Student: The target is an AlpA family phage regulatory protein from Hyphomicrobiaceae.

Target sequence: MRLDNHPPSPPPAPPPFSDLQFLSMKEVCRLTGFSRTHIYRLERAGAFPRRRKLSLNKIGFLRSEVEAWVHSRPQPDLPTEDDA

Starting antibody Fv, each chain numbered sequentially: VH: DVQLQESGPSLVKPSQTLSLTCSVTGDSITSKGWSWIRKFPGNRLEYMGYVDEEGDTAYNPSLKSRISITRDTSKNQYYLDLNSVTTEDTATYYCANDDGDYWGQGTLVTVSA VL: DIVLTQSPATLSVTPGNSVSLSCRASQSVYRALHWYQQKSHESPRLLIKYAKKLQSGIPSRFSGSGSGTDFTLSINSVETEDFGMYFCQQLFLQHSTFGGGTKLEIK

A model of the two together, with the target as the first chain:
């Protein structure tokens, strides 16, 4: 089994089981720089990986899909704003 | 029920700052993104920008040097400041949630000497 | 920026007939496209979210279709209260843009 890079720290609160392979909405927003509203909008539009049910009351985003999505973003052409 | 209401001056002189308030009732301003949109004479709509649930903003690039959108979570209000206005900024200004479900009634702002 | 081109600019129709309004995006917006109606002296009214999702309280004669760059709002059997302006909006970018609108008027 491969664990991700977020091992539990000394604090007593146990991590949810989803932290090993899945990202919360908060983590997705932090990694992408997009607001929750924008991530939700992209998801609803078919432009972002769909959230997954982890349990009856728990959802998350598959880390591998979000990372693939990030890597698939087009690189910009030559920058123009500094030449203005 | 979520309700939005714009308030502010109806007349602003060129070169001044246009300042508007949107009062939100029926929901917390931190639960959604909120935007400003304006409608020019001739029925053209322009998206101006928004403030998100965390207080971060994104602006229309054509306005980014002149626009500021802020909020006050204790008053459940968010604000538009548009600097250095000209007569071309004459429009009806709307506040709305960013997903488009709820709109204020709009307020006409005329920029005239 | 993403440019949305709506056509036709004006559409004259006899009530009872069906119409289709076009919105074309300058790049793919996937399904991140909303449709609004705006009548004189009113705020915009959201009709369709995400290209196809009819909003609560909107008559079933309205429907949306498309994805990517080509989108259509259809009105089956136009009624007199349907006359007014129709706008599309892309929400794919964090700052969105609107189309120039289509005026639906009585023939």
């Amino acid at each position: 089994m491969r664990l991700d890079n977020h091992p539990p720290s000394p604090p007593p609160a146990p991590p949810p089981f989803s932290d090993l392979q899945f990202l919360s909405m908060k983590e997705v927003c932090r990694l992408t720089g997009f607001s929750r509203t924008h991530i939700y909008r992209l998801e609803r539009a078919g432009a972002f990986p769909r959230r997954r049910k982890l349990s009856l009351n728990k959802i998350g985003f598959l880390r591998s899909e979000v990372e693939a999505w990030v890597h698939s973003r087009p690189q910009p052409d030559l920058p123009t704003e500094d030449d203005a | 029920d979520v309700q939005l209401q714009e308030s502010g001056p109806s007349l602003v002189k060129p070169s001044q700052t246009l300042s508007l308030t949107c009062s939100v009732t029926g929901d917390s301003i931190t639960s959604k993104g909120w935007s400003w949109i304006r409608k020019f004479p001739g029925n053209r709509l322009e998206y101006m920008g928004y403030v998100d649930e965390e207080g971060d903003t994104a602006y229309n690039p054509s306005l980014k040097s002149r626009i500021s959108i802020t909020r006050d979570t204790s008053k459940n209000q968010y604000y538009l400041d548009l600097n250095s206005v000209t007569t071309e900024d004459t429009a009806t200004y709307y506040c709305a949630n960013d997903d488009g479900d709820y709109w204020g009634q709009g307020t006409l702002v005329t920029v005239s000497a | 920026d993403i440019v949305l081109t709506q056509s036709p600019a004006t559409l004259s129709v006899t009530p009872g007939n069906s119409v289709s309004l076009s919105c074309r995006a300058s790049q793919s917006v996937y399904r991140a496209l909303h449709w609004y109606q705006q009548k004189s002296h009113e705020s915009p009214r959201l009709l369709i979210k995400y290209a196809k999702k009819l909003q609560s309280g909107i008559p079933s004669r309205f429907s949306g279709s498309g994805s990517g760059t080509d989108f259509t709002l259809s009105i089956n059997s136009v009624e007199t209260e349907d006359f007014g302006m129709y706008f599309c909006q892309q929400l794919f970018l964090q700052h969105s843009t609107f189309g120039g609108g289509t005026k639906l008027e009585i023939k």

Tutor: Every structure and outcome here is a computed prediction, not a measurement.

Student: The first mutant is light-chain Tyr30→Gln/Arg31→Val/Phe92→Val. Tyr30 touches target Ala47, Arg31 hydrogen-bonds to the target backbone at Arg44 and Ala45, and Phe92 meets target His38, Leu42 and Ala47. What happens?

Tutor: It ranks lower than the starting design, which remains our baseline. No reliable binding arrangement emerges. Losing two aromatic rings may leave a nonpolar patch poorly covered.

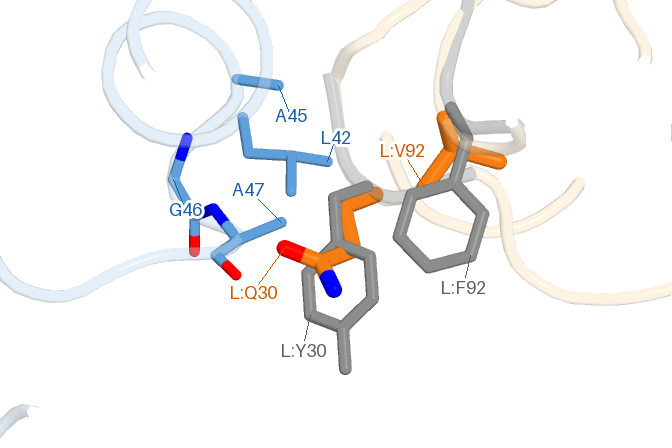
Light-chain Phe92→Val/Tyr30→Gln overlaid on the earlier pose, with old side chains gray, new ones orange, and target Leu42, Ala45, Gly46 and Ala47 blue. The close-ups each come from a single predicted structure, whose polar contacts are dashed; a bond that most other predictions lack is treated as absent in the text.

Student: What about heavy-chain Tyr50→Arg/Asp98→Leu with light-chain Tyr50→Ser? Heavy-chain Tyr50 grazes target Ser35, Asp98 salt-bridges target Arg41, and light-chain Tyr50 lies against target Arg41, Arg44 and Ala45.

Tutor: Predicted affinity decreases, and the docking is uncertain. Removing an acid while adding a positive charge probably suits this arginine-rich surface badly.

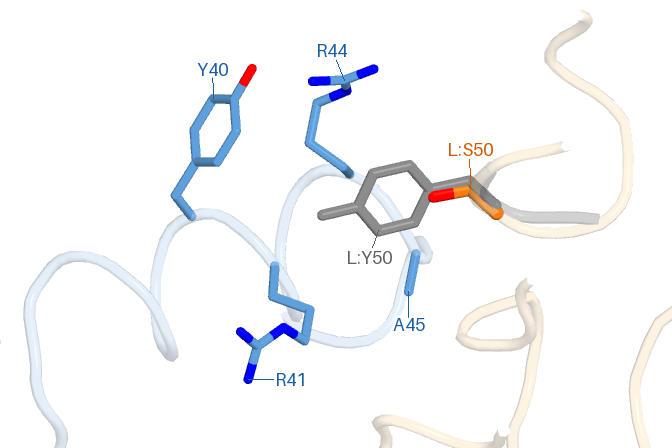
Light-chain Tyr50→Ser, superimposed on the earlier pose beside target Tyr40, Arg41, Arg44 and Ala45.

Student: And heavy-chain Asp52→Ser/Asp99→Glu with light-chain Gln94→Glu? On the target, Asp52 touches Ser35, Asp99 pairs with Arg41, and Gln94 contacts Phe34 and His38.

Tutor: This is predicted to be tolerated, ranking about level, so the baseline stays. Ser52 makes only glancing contact, Glu99 trades the salt bridge for contact with target Tyr40, and the light-chain backbone at Leu93 and Glu94 bonds to target Arg41. Gains and losses may cancel.

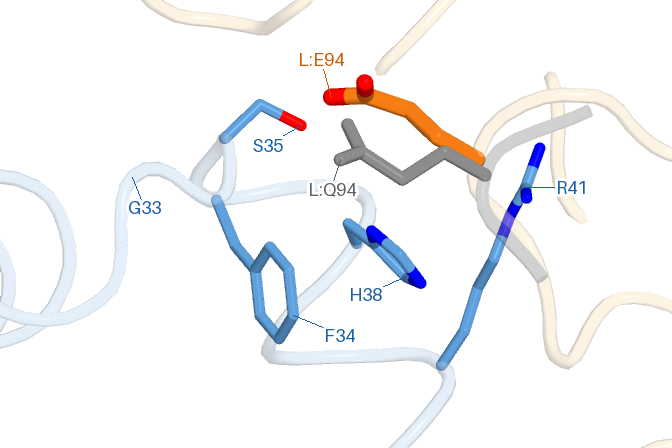
Light-chain Gln94→Glu near target Phe34, His38 and Arg41.

Student: Take heavy-chain Asp52→Ser with light-chain Ala32→Phe/Leu93→Ile. Asp52 meets target Ser35, while Ala32 and Leu93 just brush target Ala45 and His38, respectively.

Tutor: That is expected to reduce affinity, and it yields no trustworthy complex. Ser52 appears in the tolerated mutant and isoleucine resembles leucine, so crowding by the bulky Phe32 is a plausible cause.

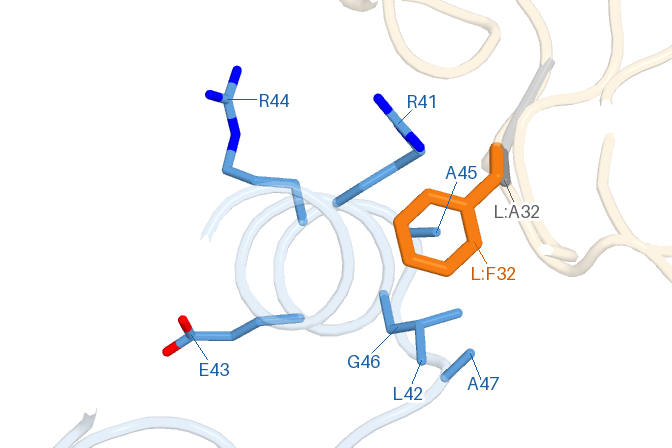
Light-chain Ala32→Phe, placed on the earlier pose alongside target Arg41 through Ala47.

Student: How does heavy-chain Lys32→Arg with light-chain Tyr50→Glu/Leu91→Trp fare? Lys32 skims target Thr37, Tyr50 covers target Arg41, Arg44 and Ala45, and Leu91 rests against that same Arg41.

Tutor: It ranks lower, with no dependable contacts to inspect. Glutamate complements arginine's charge but may not replace a ring's broad surface, and tryptophan may be too large.

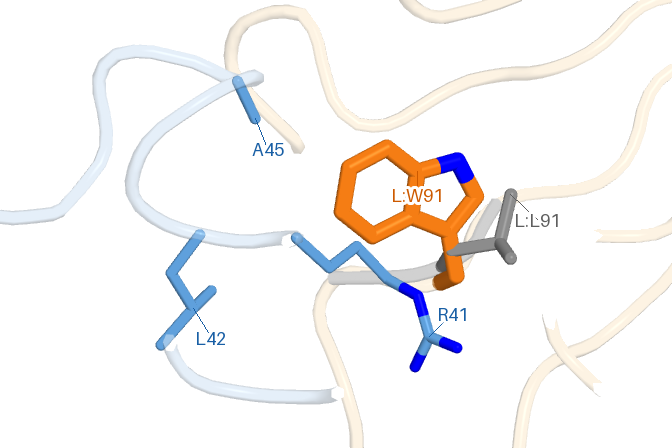
Light-chain Leu91→Trp, overlaid on the earlier pose with target Arg41, Leu42 and Ala45.

Student: Next is heavy-chain Glu54→Asp with light-chain Val29→Ile/Gln94→Asp. Of these, only Gln94 has steady target contacts, with Phe34 and His38.

Tutor: Predicted affinity increases, and this becomes the baseline. Asp54 salt-bridges target Arg36, while Asp94 touches target His38 and bonds through its backbone to target Arg41. Ile29 has no stable target contact. Heavy-chain Tyr47 and Tyr50 also engage Arg41, although heavy-chain Asp52 and Glu53 lose contacts at target Ser35 and Thr37. The short acids probably fit this basic surface well, but neither is tested alone.

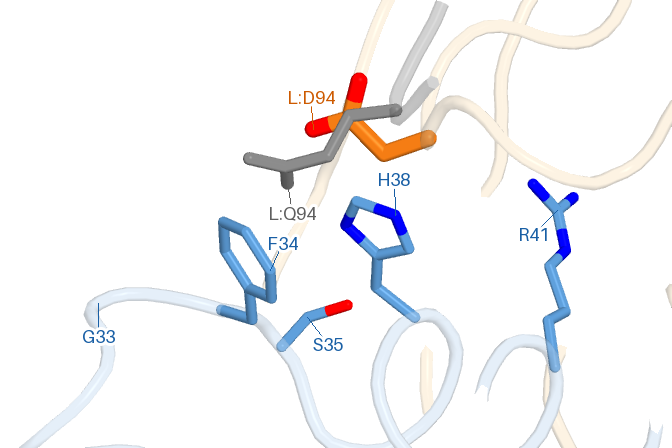
Light-chain Gln94→Asp near target Phe34, His38 and Arg41.

Student: What of heavy-chain Gly33→Ala with light-chain Leu93→Glu? Gly33 scarcely reaches target Thr37, and the backbone of Leu93 bonds to target Arg41.

Tutor: It ranks far higher, and both changes carry forward. Ala33 now nestles against Thr37, which also gains a hydrogen bond from heavy-chain Asp52. Glu93 keeps the backbone bond. The added methyl may fill a small gap while the acid improves charge complementarity, though their shares cannot be separated.

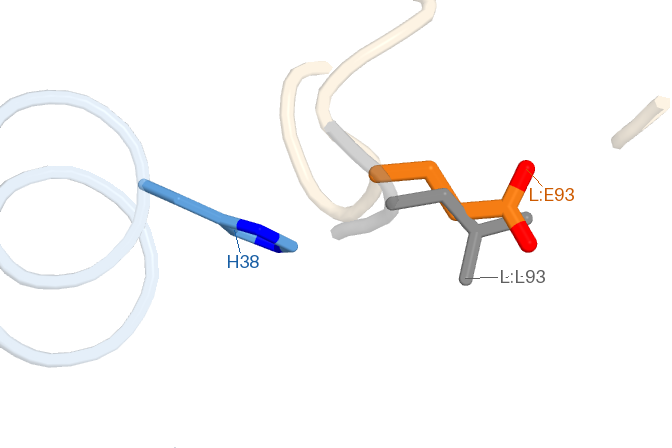
Light-chain Leu93→Glu beside target His38.

Student: Consider heavy-chain Asp52→Gly/Asp54→Thr with light-chain Tyr50→Leu. On the target, Asp52 bonds to Thr37, Asp54 pairs with Arg36, and Tyr50 spans Arg41, Arg44 and Ala45.

Tutor: Predicted affinity decreases sharply. Gly52 and Thr54 hardly reach their partners, and Leu50 retains only target Arg44. Heavy-chain Glu53 takes over the salt bridge to target Arg36, apparently without making up for the lost bonding and packing.

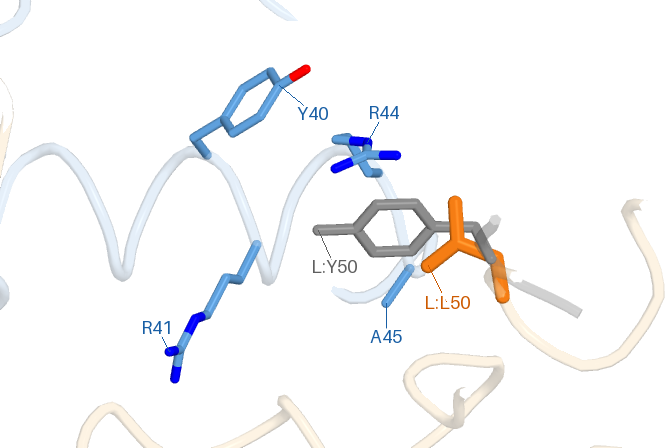
Light-chain Tyr50→Leu with target Tyr40, Arg41, Arg44 and Ala45.

Student: And heavy-chain Asp99→Asn with light-chain Tyr50→Met/Phe92→Lys? Asp99 now hydrogen-bonds to target Tyr40, Tyr50 lies along the target helix, and Phe92 contacts target His38 and Leu42.

Tutor: The combination is predicted to be very damaging, and its placement is unresolved. Both light-chain rings disappear, and lysine's charge is probably a poor match for nonpolar Leu42.

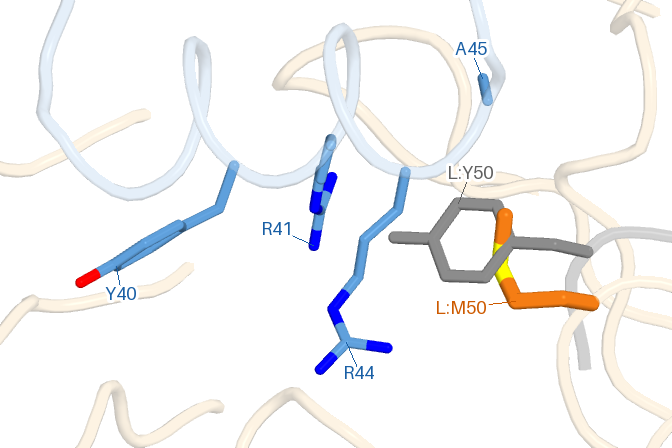
Light-chain Tyr50→Met with target Tyr40, Arg41, Arg44 and Ala45.

Student: What follows from heavy-chain Asp52→Ser/Asp54→Glu with light-chain Leu91→Glu? Their current target partners are Thr37, Arg36 and Arg41, respectively.

Tutor: This mutant ranks far lower, without a convincing pose. Putting an acid near an arginine is no guarantee of improvement: Leu91 may supply useful nonpolar packing, and the aspartates may depend on their particular reach.

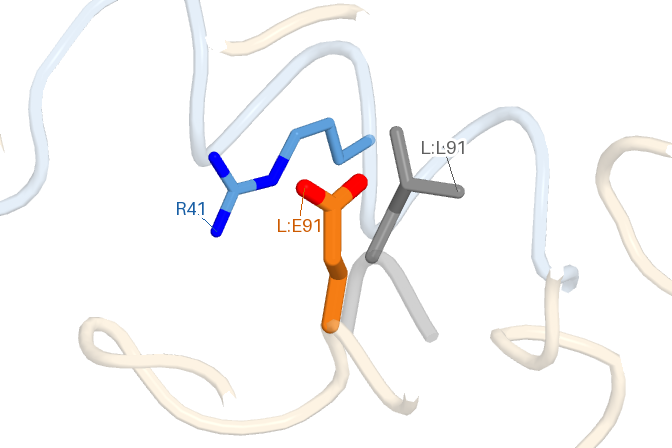
Light-chain Leu91→Glu beside target Arg41.

Student: Now heavy-chain Asp54→Glu with light-chain Tyr30→Phe/Asp94→Ile. Asp54 pairs with target Arg36, Tyr30 covers target Ala45 and Ala47, and Asp94 bonds to target His38 and, through its backbone, Arg41.

Tutor: It is expected to reduce affinity greatly. Phe30 keeps both alanine contacts, but Glu54 loses the salt bridge and Ile94 the hydrogen bond to His38. Heavy-chain Asp52 also loses its bond to target Thr37. These polar losses seem the likeliest explanation.

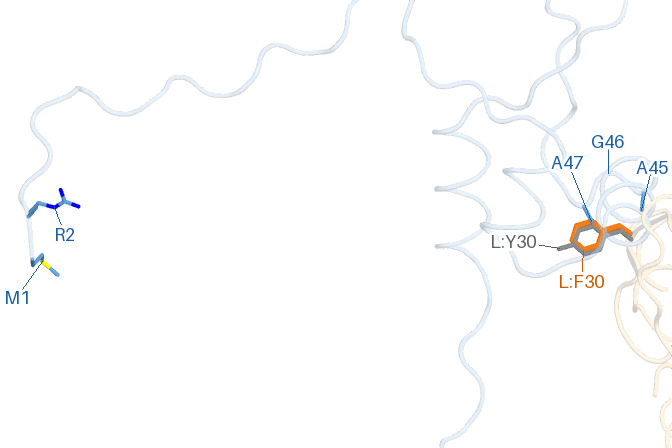
Light-chain Tyr30→Phe near target Ala45, Gly46 and Ala47.

Student: How about heavy-chain Tyr50→Arg/Asp54→Ile with light-chain Asp94→Tyr? This Tyr50 bonds to target Ser35 and leans on target Thr37 and Arg41, while the aspartates engage target Arg36, His38 and Arg41.

Tutor: Predicted affinity decreases steeply. Arg50 and Ile54 make no lasting contact, and Tyr94 touches target Phe34 and His38 without the hydrogen bonds. Heavy-chain Ala33, Tyr47 and Asp52 lose contacts too, despite gains elsewhere. The shift toward positive charge probably unsettles the fit.

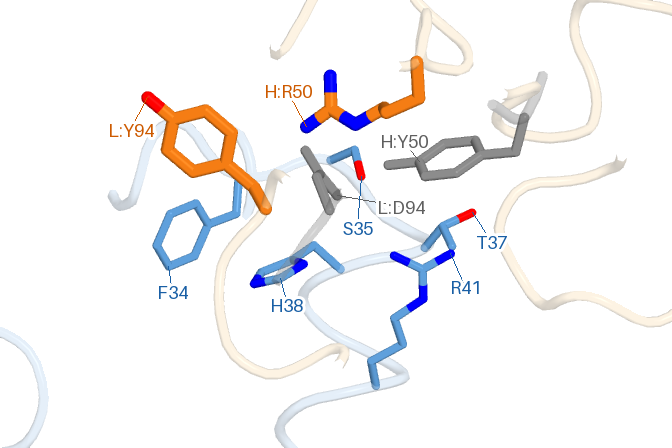
Light-chain Asp94→Tyr and heavy-chain Tyr50→Arg with target Phe34, Ser35, Thr37, His38 and Arg41.

Student: What about heavy-chain Asp52→Leu with light-chain Ala32→Val? Asp52 bonds to target Thr37, and Ala32 lightly touches target Ala45.

Tutor: The pair is predicted to be severely damaging, with no reliable geometry. Leucine's side chain cannot hydrogen-bond, and valine may crowd position 32, as suspected for phenylalanine.

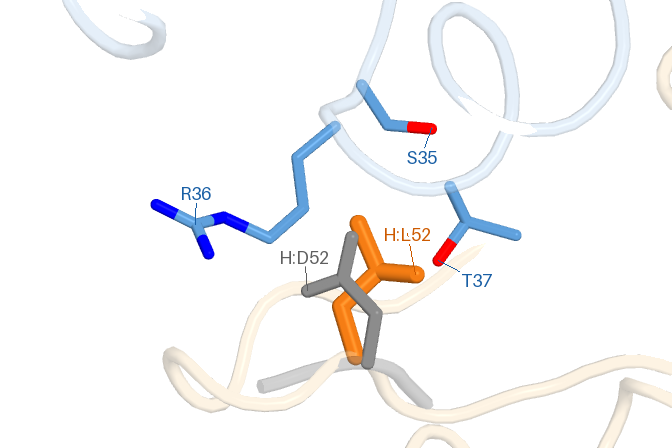
Heavy-chain Asp52→Leu, superimposed on the earlier pose near target Ser35, Arg36 and Thr37.

Student: And light-chain Tyr30→Arg/Leu91→Ile/Asp94→Ile? On the target, Tyr30 covers Ala45 and Ala47, Leu91 meets Arg41, and Asp94 bonds to His38 and Arg41.

Tutor: It ranks much lower, and the new contacts are uncertain. Removing an acid and adding arginine probably makes this basic target less welcoming.

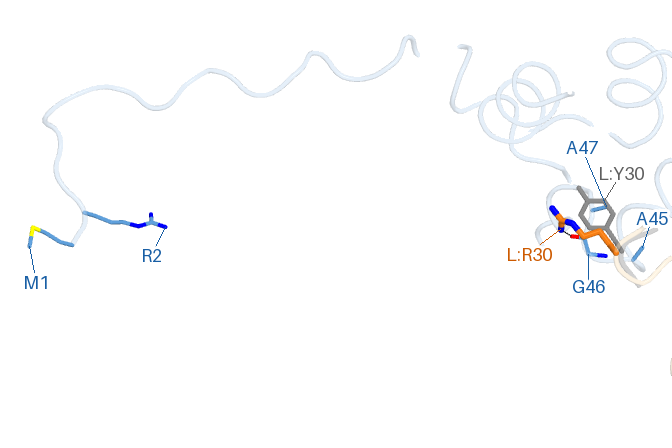
Light-chain Tyr30→Arg near target Ala45, Gly46 and Ala47.

Student: Heavy-chain Ala33→Gly with light-chain Asp94→Gln restores two starting residues. Ala33 sits against target Thr37, and Asp94 bonds to target His38 and Arg41. What is the effect?

Tutor: The reversal is expected to reduce affinity. Gly33 only grazes Thr37, and heavy-chain Asp52 shifts its bond from there to the backbone of target Arg36. Gln94 keeps the backbone bond but loses the one to His38. This suggests that Ala33, Asp94 or both contribute to the earlier gains.

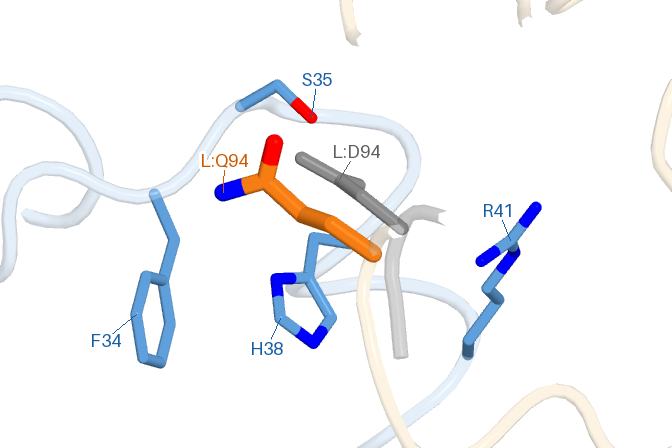
Light-chain Asp94→Gln with target Phe34, Ser35, His38 and Arg41.

Student: Take heavy-chain Asp52→Ile with light-chain Arg31→Lys/Ser96→Asp. Asp52 bonds to target Thr37, Arg31 touches target Ala45 and shares a backbone hydrogen bond with it, and Ser96 skims target Arg41.

Tutor: Predicted affinity decreases greatly, and no credible pose emerges. Putting a hydrophobic residue in place of Asp52 is again a plausible cause, though the other changes may contribute.

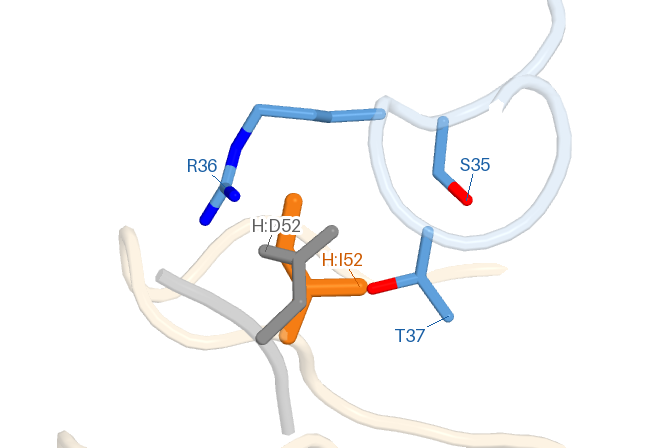
Heavy-chain Asp52→Ile beside target Ser35, Arg36 and Thr37.

Student: What happens with heavy-chain Tyr50→Lys and light-chain Tyr30→Val/Leu91→Gly? On the target, Tyr50 contacts Ser35, Thr37 and Arg41, Tyr30 covers Ala45 and Ala47, and Leu91 adjoins Arg41.

Tutor: This is predicted to be highly damaging, and the binding mode is unclear. The changes probably strip packing from around target Arg41 while bringing a like charge close.

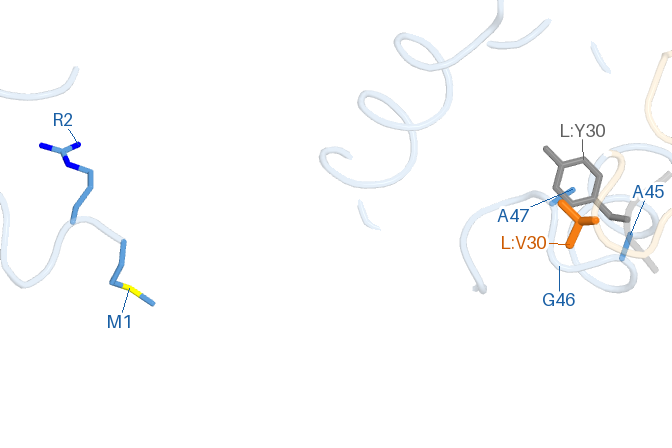
Light-chain Tyr30→Val near target Ala45, Gly46 and Ala47.

Student: And heavy-chain Glu53→Gln with light-chain Arg31→Lys/Lys53→Glu? Glu53 touches target Arg36, Arg31 holds target Ala45, and Lys53 sits near the similarly charged target Arg44.

Tutor: It ranks higher and becomes the baseline. Gln53 and Lys31 preserve the existing contacts, while light-chain Glu53 forms a salt bridge with Arg44. Turning repulsion into attraction is the likeliest reason, although that change is not tested alone.

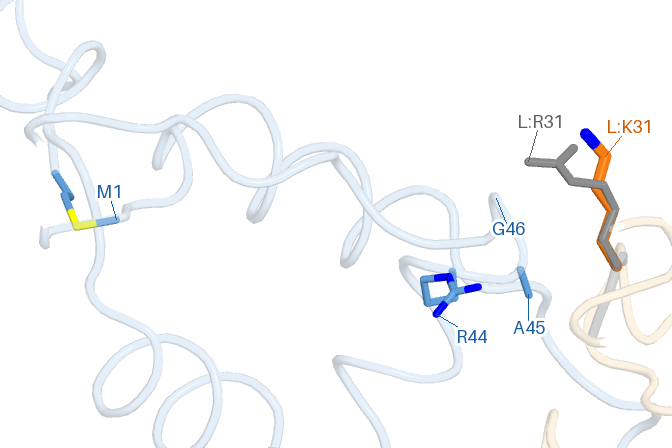
Light-chain Arg31→Lys beside target Arg44, Ala45 and Gly46.

Student: Which design is best overall?

Tutor: That one, which ranks far higher than the start. It carries heavy-chain Gly33→Ala/Glu53→Gln/Glu54→Asp and light-chain Val29→Ile/Arg31→Lys/Lys53→Glu/Leu93→Glu/Gln94→Asp.

Final sequences: VH: DVQLQESGPSLVKPSQTLSLTCSVTGDSITSKAWSWIRKFPGNRLEYMGYVDQDGDTAYNPSLKSRISITRDTSKNQYYLDLNSVTTEDTATYYCANDDGDYWGQGTLVTVSA VL: DIVLTQSPATLSVTPGNSVSLSCRASQSIYKALHWYQQKSHESPRLLIKYAKELQSGIPSRFSGSGSGTDFTLSINSVETEDFGMYFCQQLFEDHSTFGGGTKLEIK

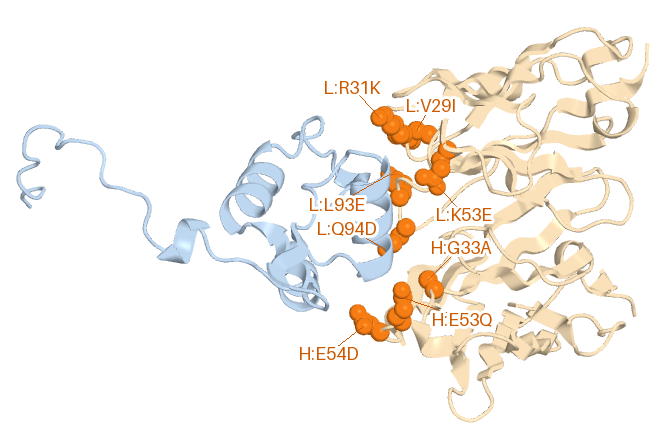
The whole final complex, with the target pale blue, the binder pale orange and side chains differing from the start as orange spheres.

Student: So what does this target want from a binder?

Tutor: The predictions favor well-placed acids facing its arginines: heavy-chain Asp54 for target Arg36, heavy-chain Asp98 for target Arg41, and light-chain Glu53 for target Arg44. Short acids also supply hydrogen bonds, from heavy-chain Asp52 and Asp99 to target Thr37 and Tyr40, and from light-chain Asp94 to target His38. Small heavy-chain Ala33 fits against Thr37, and the light-chain backbone at Glu93 and Asp94 helps hold Arg41.

Around these, they favor aromatic and nonpolar side chains: Tyr50 of both chains and light-chain Leu91 against target Arg41, light-chain Phe92 on target Leu42, and a ring at light-chain position 30 over target Ala45 and Ala47.

Because every mutant combines changes, individual preferences remain inferences. Still, the predictions argue against adding positive charge, removing those rings, enlarging light-chain Ala32, replacing light-chain Leu91, lengthening heavy-chain Asp54, or trading the interface aspartates for hydrophobic residues.